The target is a pentatricopeptide repeat-containing protein from lamiids, possibly a single domain of it.

Target sequence: MNSWNAHPKCKRLDDANKVFELMEVKDVVSWNALVTGYSQIGRFDETLGLFERMREEEIELNVVTWSVVILGYVQRDLGYEALNIFKEMMLSRAEPNVITLVFVLSGCASIGALRQGKETHCYLFLCL

Starting minibinder sequence: MDEELEKFLKKIAFIMIDFFIPEYESEEEPSKEEVEKKLKTVRGFIKELEENFGDSPEGKAVKAAISTLKEEEEYLEELLKELQ

Predicted structure:
């Protein structure tokens, strides 16, 4: 057992993803479970990749999916992209909740940190 | 969920977006007057959150919002010094 092996929870989620990819019909619940799972373990490249696929396949997005995508952009120091995702969320008539709005404000903080050369504060993670 | 808090946070989010998107797209330095107006707005948001939502059941959300706004306040204060 050593520290450079893959985390066990990451392997279980990747196994779930393999099963998901084999499904002929992928329902909204399965999409959201994977997006949420990857977001919770900090695998934001996977989170954002799944989001893009949901958009391309016209899968209906709920407030959780919008919120974790905004979080993913903030944690990659892409605050402007996070704010543009929020604008898109509002155009789709999805209703943000308090958690969504905190994530948007942390996107603002990410932009502020970039302007000052400071390290980004991840207040979004504390709200989860 | 406190409906009034959600409405106020939404107002803050839209106003902060209006601060950031034009600034990101522009290479021009903001005027002293623009910075002073933004600073007054940010200070007002902080005060309202502390006075009217400090006891909210969503205390973590309020704290995160205040922390974010205080970071912007510090930036605007430093920018204002540079413009003077």
């Amino acid at each position: 057992m050593n520290s450079w092996n893959a985390h066990p929870k990451c392997k279980r989620l990747d196994d779930a993803n393999k099963v998901f990819e084999l499904m002929e019909v992928k329902d909204v619940v399965s999409w959201n479970a994977l997006v949420t799972g990857y977001s919770q373990i900090g695998r934001f490249d996977e989170t954002l990749g799944l989001f893009e696929r949901m958009r391309e396949e016209e899968i209906e997005l709920n407030v959780v999916t919008w919120s974790v995508v905004i979080l993913g952009y903030v944690q990659r120091d892409l605050g402007y992209e996070a704010l543009n995702i929020f604008k898109e969320m509002m155009l789709s008539r999805a209703e943000p909740n308090v958690i969504t709005l905190v994530f948007v404000l942390s996107g603002c903080a990410s932009i502020g940190a970039l302007r000052q050369g400071k390290e980004t504060h991840c207040y979004l993670f504390l709200c989860l | 969920m406190d409906e009034e808090l959600e409405k106020f946070l939404k107002k803050i989010a839209f106003i902060m977006i209006d601060f950031f998107i034009p600034e990101y797209e522009s290479e021009e330095e903001p005027s002293k007057e623009e910075v002073e107006k933004k600073l007054k707005t940010v200070r007002g948001f902080i005060k309202e959150l502390e006075e009217n939502f400090g006891d909210s059941p969503e205390g973590k959300a309020v704290k995160a919002a205040i922390s974010t706004l205080k970071e912007e306040e510090e930036y605007l204060e430093e920018l204002l010094k540079e413009l003077q």

All structures and binding outcomes described here are computed predictions, not measurements.

## Design 1: Glu6Val/Ile21Met

The starting binder is our first reference. Its Glu6, in helix 1, rests against target Asn97 and Val98, while its loop residue Ile21 grazes target Tyr80, Leu83 and Asn84.

Predicted binding after Glu6Val/Ile21Met is better than that of the reference, so this design takes its place. Val6 makes only light contact, but Met21 settles against target Tyr80, Leu83 and Lys87. Binder Leu5 and Ile12 gain contacts with target Val98 and Leu105, respectively. Methionine's flexible reach may suit this patch better than branched isoleucine, though either mutation could be responsible.

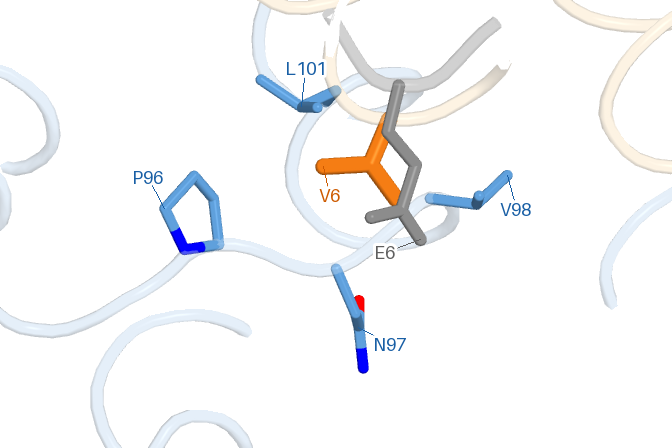
Glu6Val, with the old side chain in gray, the new one in orange, and target Pro96, Asn97, Val98 and Leu101 in blue. Each close-up shows one of several predicted models, with close polar atoms joined by dashes; the text goes by what most predictions agree on, which may be fewer bonds.

## Design 2: Leu5Phe/Ala61Thr

Binder Leu5, in helix 1, lies against target Val98. Binder Ala61, in helix 3, brushes target Val98, Val102 and Cys127.

Leu5Phe/Ala61Thr sends predicted binding sharply down, and the reference stands. No reliable bound structure emerges. Both side chains grow near target Val98, so crowding is possible, but we cannot blame either alone.

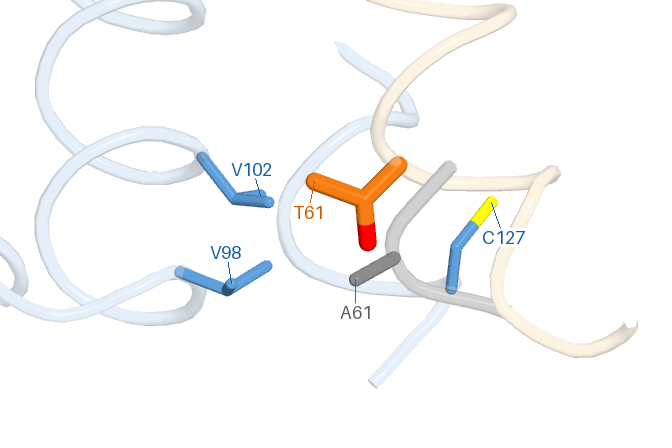
Ala61Thr beside target Val98, Val102 and Cys127.

## Design 3: Ile12Trp/Thr68Met

Binder Ile12 and Thr68 meet target Leu105 from helices 1 and 3, respectively.

The binder bearing Ile12Trp/Thr68Met is predicted to engage the target far less tightly than the reference does, and is dropped. Its placement on the target is uncertain. Two larger side chains converging on one leucine may simply not fit, however hydrophobic they are.

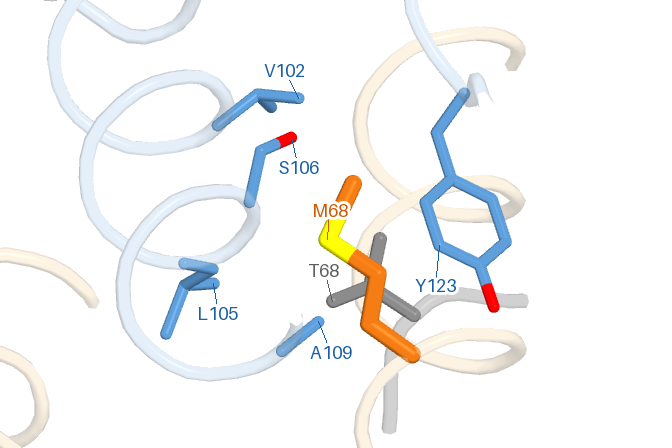
Thr68Met with target Val102, Leu105, Ser106, Ala109 and Tyr123.

## Design 4: Leu5Ala/Lys63Glu

Binder Leu5 contacts target Val98, and binder Lys63, in helix 3, just reaches target Leu126.

The Leu5Ala/Lys63Glu mutant is predicted to have reduced affinity and is not kept. Neither new residue holds a steady contact, and binder Ile12 loses target Leu105, among other shifts. Alanine is probably too short to cover Val98, although the charge reversal may also contribute.

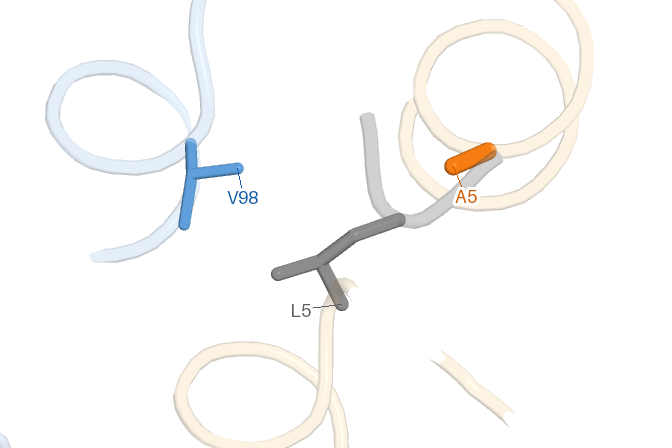
Leu5Ala next to target Val98.

## Design 5: Leu9Asn/Glu25Tyr

Binder Leu9, in helix 1, sits on target Val98 and Leu101. The binder's loop residue Glu25 leans on target Tyr80 and hydrogen-bonds to it.

Computed binding after Leu9Asn/Glu25Tyr is far worse than that of the reference, which stays. There is no dependable complex to inspect. A polar amide is probably a poor partner for valine and leucine, since burying it sacrifices hydrogen bonds to water. Replacing Glu25 may add to the cost.

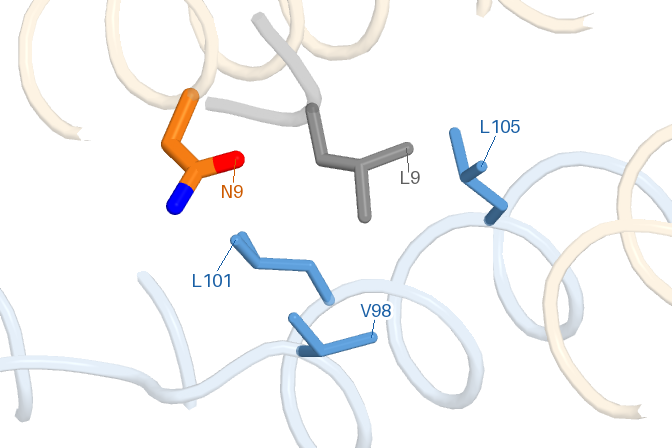
Leu9Asn laid onto the reference pose, with target Val98, Leu101 and Leu105.

## Design 6: Ala13Glu/Glu27Gly

Binder Ala13, in helix 1, lightly touches target Leu101, Val104 and Leu105. The binder's loop residue Glu27 has no steady target partner.

With Ala13Glu/Glu27Gly, predicted binding is far down against the reference, and both mutations are discarded. The binder finds no convincing position. A charge forced into a hydrophobic patch is the likely problem, though glycine could also loosen the loop.

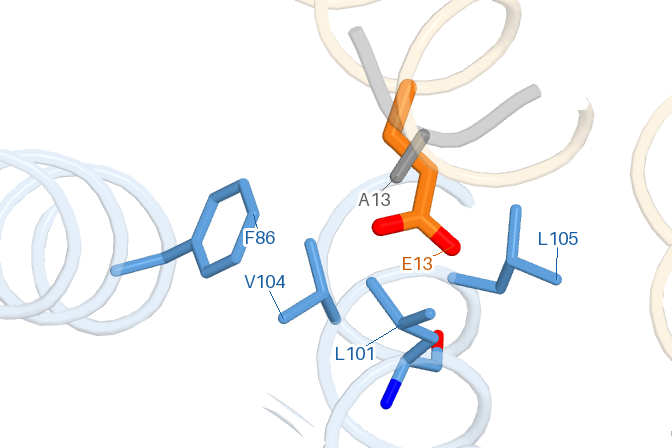
Ala13Glu among target Phe86, Leu101, Val104 and Leu105.

## Design 7: Phe14Tyr/Tyr24Phe

Binder Phe14, in helix 1, contacts target Phe86 and Met90. In the following loop, binder Tyr24 contacts target Tyr80 and Ile111.

The binder bearing Phe14Tyr/Tyr24Phe is expected to engage the target about as tightly as the reference, which is retained. Tyr14 keeps Met90 but loses Phe86, and Phe24 keeps both partners. The rings may matter more than the hydroxyls, unless opposing effects cancel.

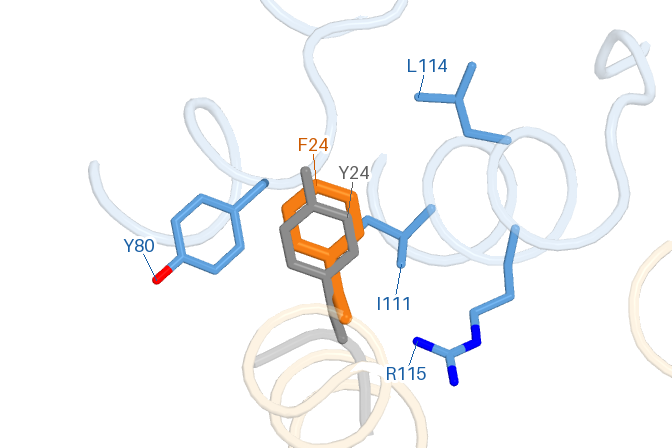
Tyr24Phe with target Tyr80, Ile111, Leu114 and Arg115.

## Design 8: Lys63Leu/Glu78Gln

In binder helix 3, Lys63 skims target Leu126 and Glu78 skims target Gln116.

Lys63Leu/Glu78Gln is predicted to be strongly affinity-reducing and is set aside. No trustworthy complex results, and such light contacts do not explain so large a loss. Removing two charges might affect the binder's own helix or its attraction to nearby target Lys118.

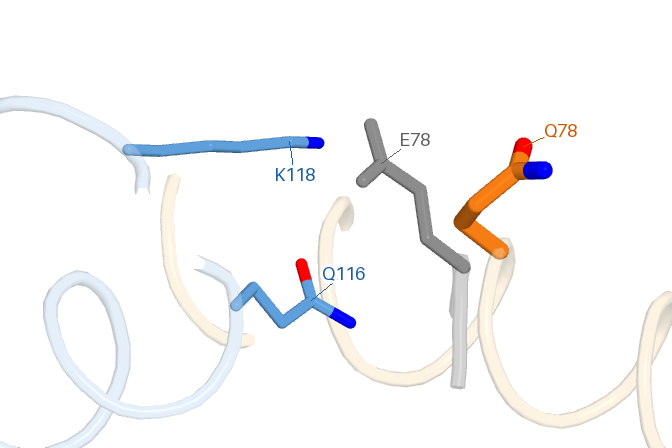
Glu78Gln laid onto the reference pose, with target Gln116 and Lys118.

## Design 9: Tyr24Glu/Glu71Ala

Binder Tyr24 rests on target Tyr80 and Ile111. Binder Glu71, in helix 3, lies against target His121 and Tyr123 and hydrogen-bonds to the histidine.

Modelled binding after Tyr24Glu/Glu71Ala is far worse than that of the reference, so neither mutation is kept. The bound arrangement is unresolved. Losing an aromatic ring and a hydrogen-bonding group together probably weakens two parts of the interface.

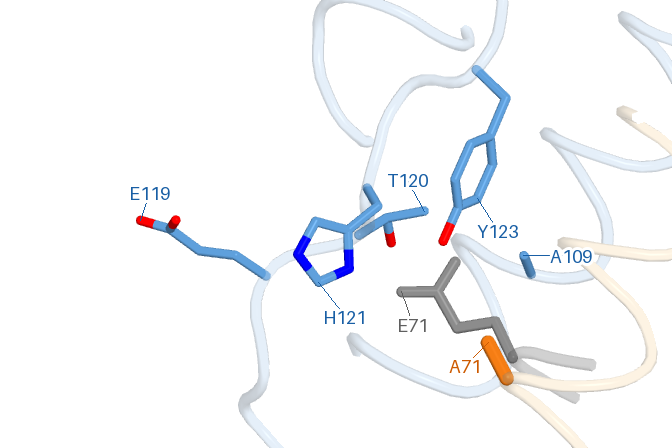
Glu71Ala laid onto the reference pose, with target Ala109, Glu119, Thr120, His121 and Tyr123.

## Design 10: Ala64Gln

Binder Ala64, in helix 3, sits against target Leu126.

The binder bearing Ala64Gln is predicted to hold the target less tightly than the reference does, and is dropped. Gln64 reaches target Val102 and Tyr123, while in the distant binder loop Glu23 and Glu25 lose hydrogen bonds to target Arg115 and Tyr80, respectively. The longer side chain may nudge the whole binder, so check beyond the mutated site when judging new contacts.

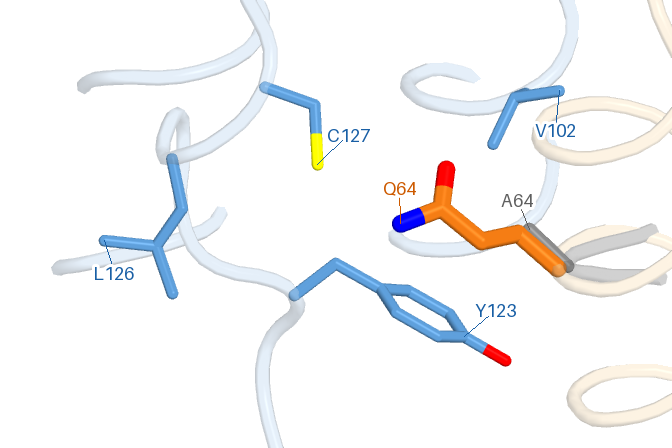
Ala64Gln with target Val102, Tyr123, Leu126 and Cys127.

## Design 11: Glu72Phe

Binder Glu72, in helix 3, touches target Ala109 and hydrogen-bonds to its backbone.

Glu72Phe is computed to be roughly affinity-neutral, leaving the reference unchanged. Phe72 only grazes target Cys108 and Ala109, and binder Met21 and Glu25 no longer pack against target Tyr80. The glutamate's hydrogen bond seems dispensable, and the ring apparently finds little to cover.

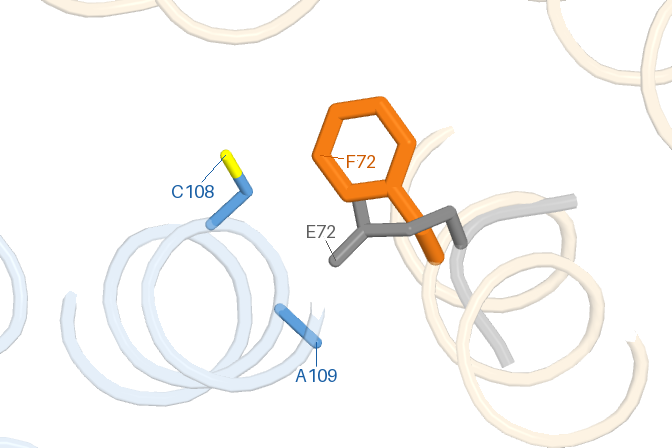
Glu72Phe beside target Cys108 and Ala109.

## Design 12: Glu23Arg/Glu78Arg

The binder's loop residue Glu23 lies against target Arg115, forming a salt bridge and a backbone hydrogen bond. Binder Glu78 brushes target Gln116.

Glu23Arg/Glu78Arg brings predicted binding down relative to the reference and is not carried forward. Arg23 has no steady contact, although Arg78 gains a hydrogen bond to Gln116. Replacing attraction to Arg115 with like-charge repulsion plausibly outweighs that gain, but the two mutations are not separated here.

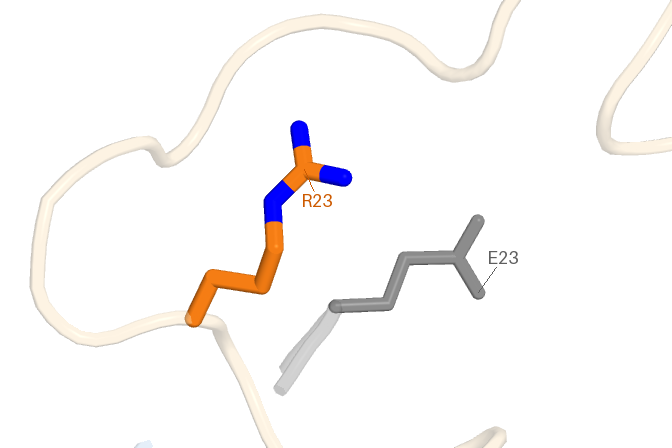
Glu23Arg, with the old binder laid onto the new pose and no target residue close enough to draw.

## Design 13: Ala61Pro/Glu71Tyr

Binder Ala61 lightly meets target Val98, Val102 and Cys127. Binder Glu71 contacts target Tyr123 and hydrogen-bonds to target His121.

Predicted binding after Ala61Pro/Glu71Tyr is far worse than that of the reference, which remains. Pro61 contacts target Val102 and Leu128, while Tyr71 trades the glutamate's partners for a backbone hydrogen bond with target Gln116. Proline may distort helix 3 because it lacks a backbone NH. Losing Glu71, as in design 9, is another candidate.

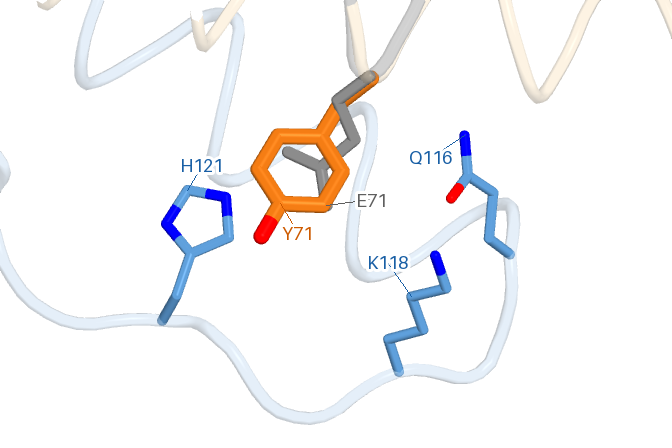
Glu71Tyr, with the old binder laid onto the new pose, near target Gln116, Lys118 and His121.

## Design 14: Met1Asp/Ala61Glu

Binder Met1, at the chain's tip, has no steady target contact in the reference. Binder Ala61 again just reaches target Val98, Val102 and Cys127.

Met1Asp/Ala61Glu moves predicted binding up, and this design becomes the reference. Asp1 still has no steady partner, while Glu61 rests on Val98. Glutamate suits helices better than threonine or proline, and its methylene groups may cover the valine while its charge stays in water. A contribution from Asp1 cannot be excluded.

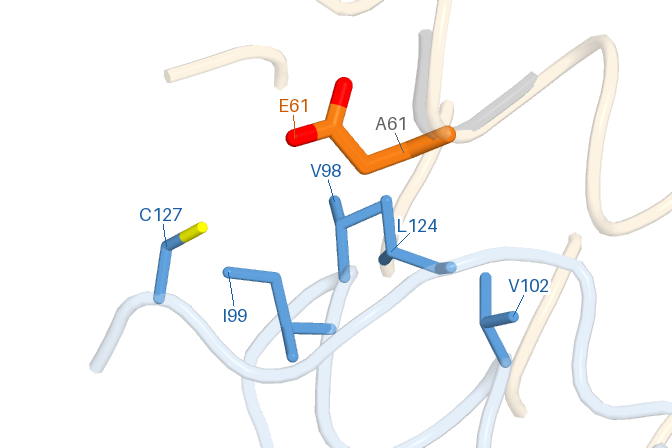
Ala61Glu with target Val98, Ile99, Val102, Leu124 and Cys127.

## Design 15: Met16Phe

Binder Met16, in helix 1, nestles against target Leu105 and Cys108.

The binder bearing Met16Phe is predicted to engage the target far less tightly than the reference does, so methionine stays. Phe16 touches the same residues, so the contacts alone do not explain the loss. A rigid ring may fit poorly where a flexible chain can adapt.

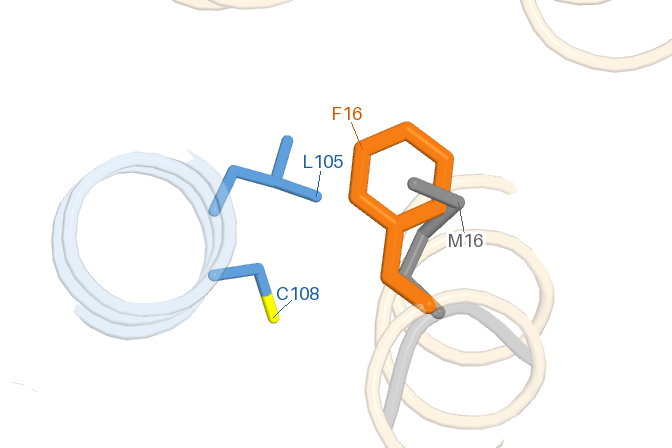
Met16Phe against target Leu105 and Cys108.

## Design 16: Lys37Arg

Binder Lys37, in helix 2, makes no lasting contact with the target.

Lys37Arg is predicted to be affinity-enhancing and joins the reference. Arg37 also lacks a steady partner. Elsewhere, binder Phe20 gains a backbone hydrogen bond with target Arg115, and binder Tyr75 packs against that arginine. Binder Tyr24 loses target Tyr80, and binder Glu78 loses a salt bridge to target Lys118. The benefit is presumably indirect, and the contacts do not establish its cause.

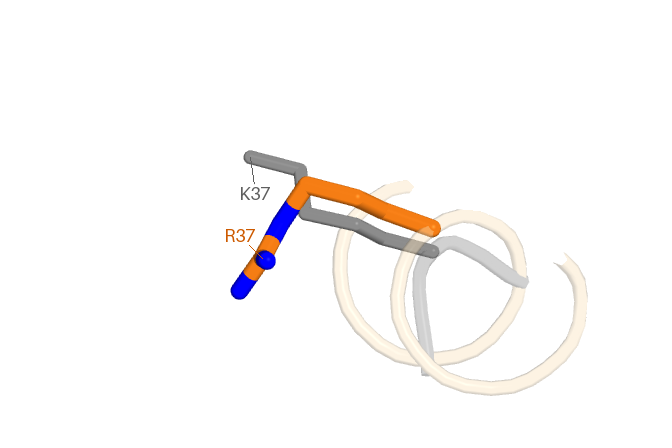
Lys37Arg, with no target residue close enough to draw.

## What the predictions favor

Design 16 is the best overall, carrying Met1Asp/Glu6Val/Ile21Met/Lys37Arg/Ala61Glu. Its predicted binding is far better than the starting binder's, and its interface is modelled with confidence.

Final sequence: DDEELVKFLKKIAFIMIDFFMPEYESEEEPSKEEVERKLKTVRGFIKELEENFGDSPEGKEVKAAISTLKEEEEYLEELLKELQ

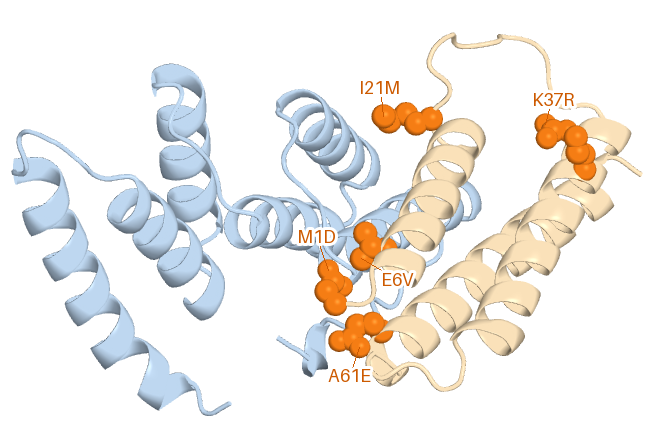
The final complex, with the target in pale blue, the binder in pale orange and side chains that differ from the start as orange spheres.

The predictions favor a closely fitted hydrophobic face on binder helix 1. Leu5, Leu9, Ile12 and Met16 cover target Val98, Leu101, Leu105 and Cys108. Binder Phe14, Ile17 and the loop's flexible Met21 cover the target helix running from Tyr80 to Met90, while binder Phe20 meets target Cys108, Ile111 and Gly112.

On binder helix 3, they favor a mix of small and polar side chains: Glu61 against target Val98, Thr68 against target Leu105, and Ala64, Ser67 and hydrogen-bonding Glu71 around target Tyr123. Binder Tyr75 adds packing and hydrogen bonds at target Arg115 and Gln116. Binder position 72 tolerates phenylalanine, and positions 14 and 24 tolerate the paired aromatic swap.

The clearest binder mutations to avoid are Met16Phe and Ala64Gln, each tested alone. With less certainty, the paired mutations argue against resizing Leu5, placing polar or charged groups at 9 and 13, adding bulk at 12 and 68, putting proline at 61, removing the ring at 24, and replacing Glu23, Lys63, Glu71 or Glu78.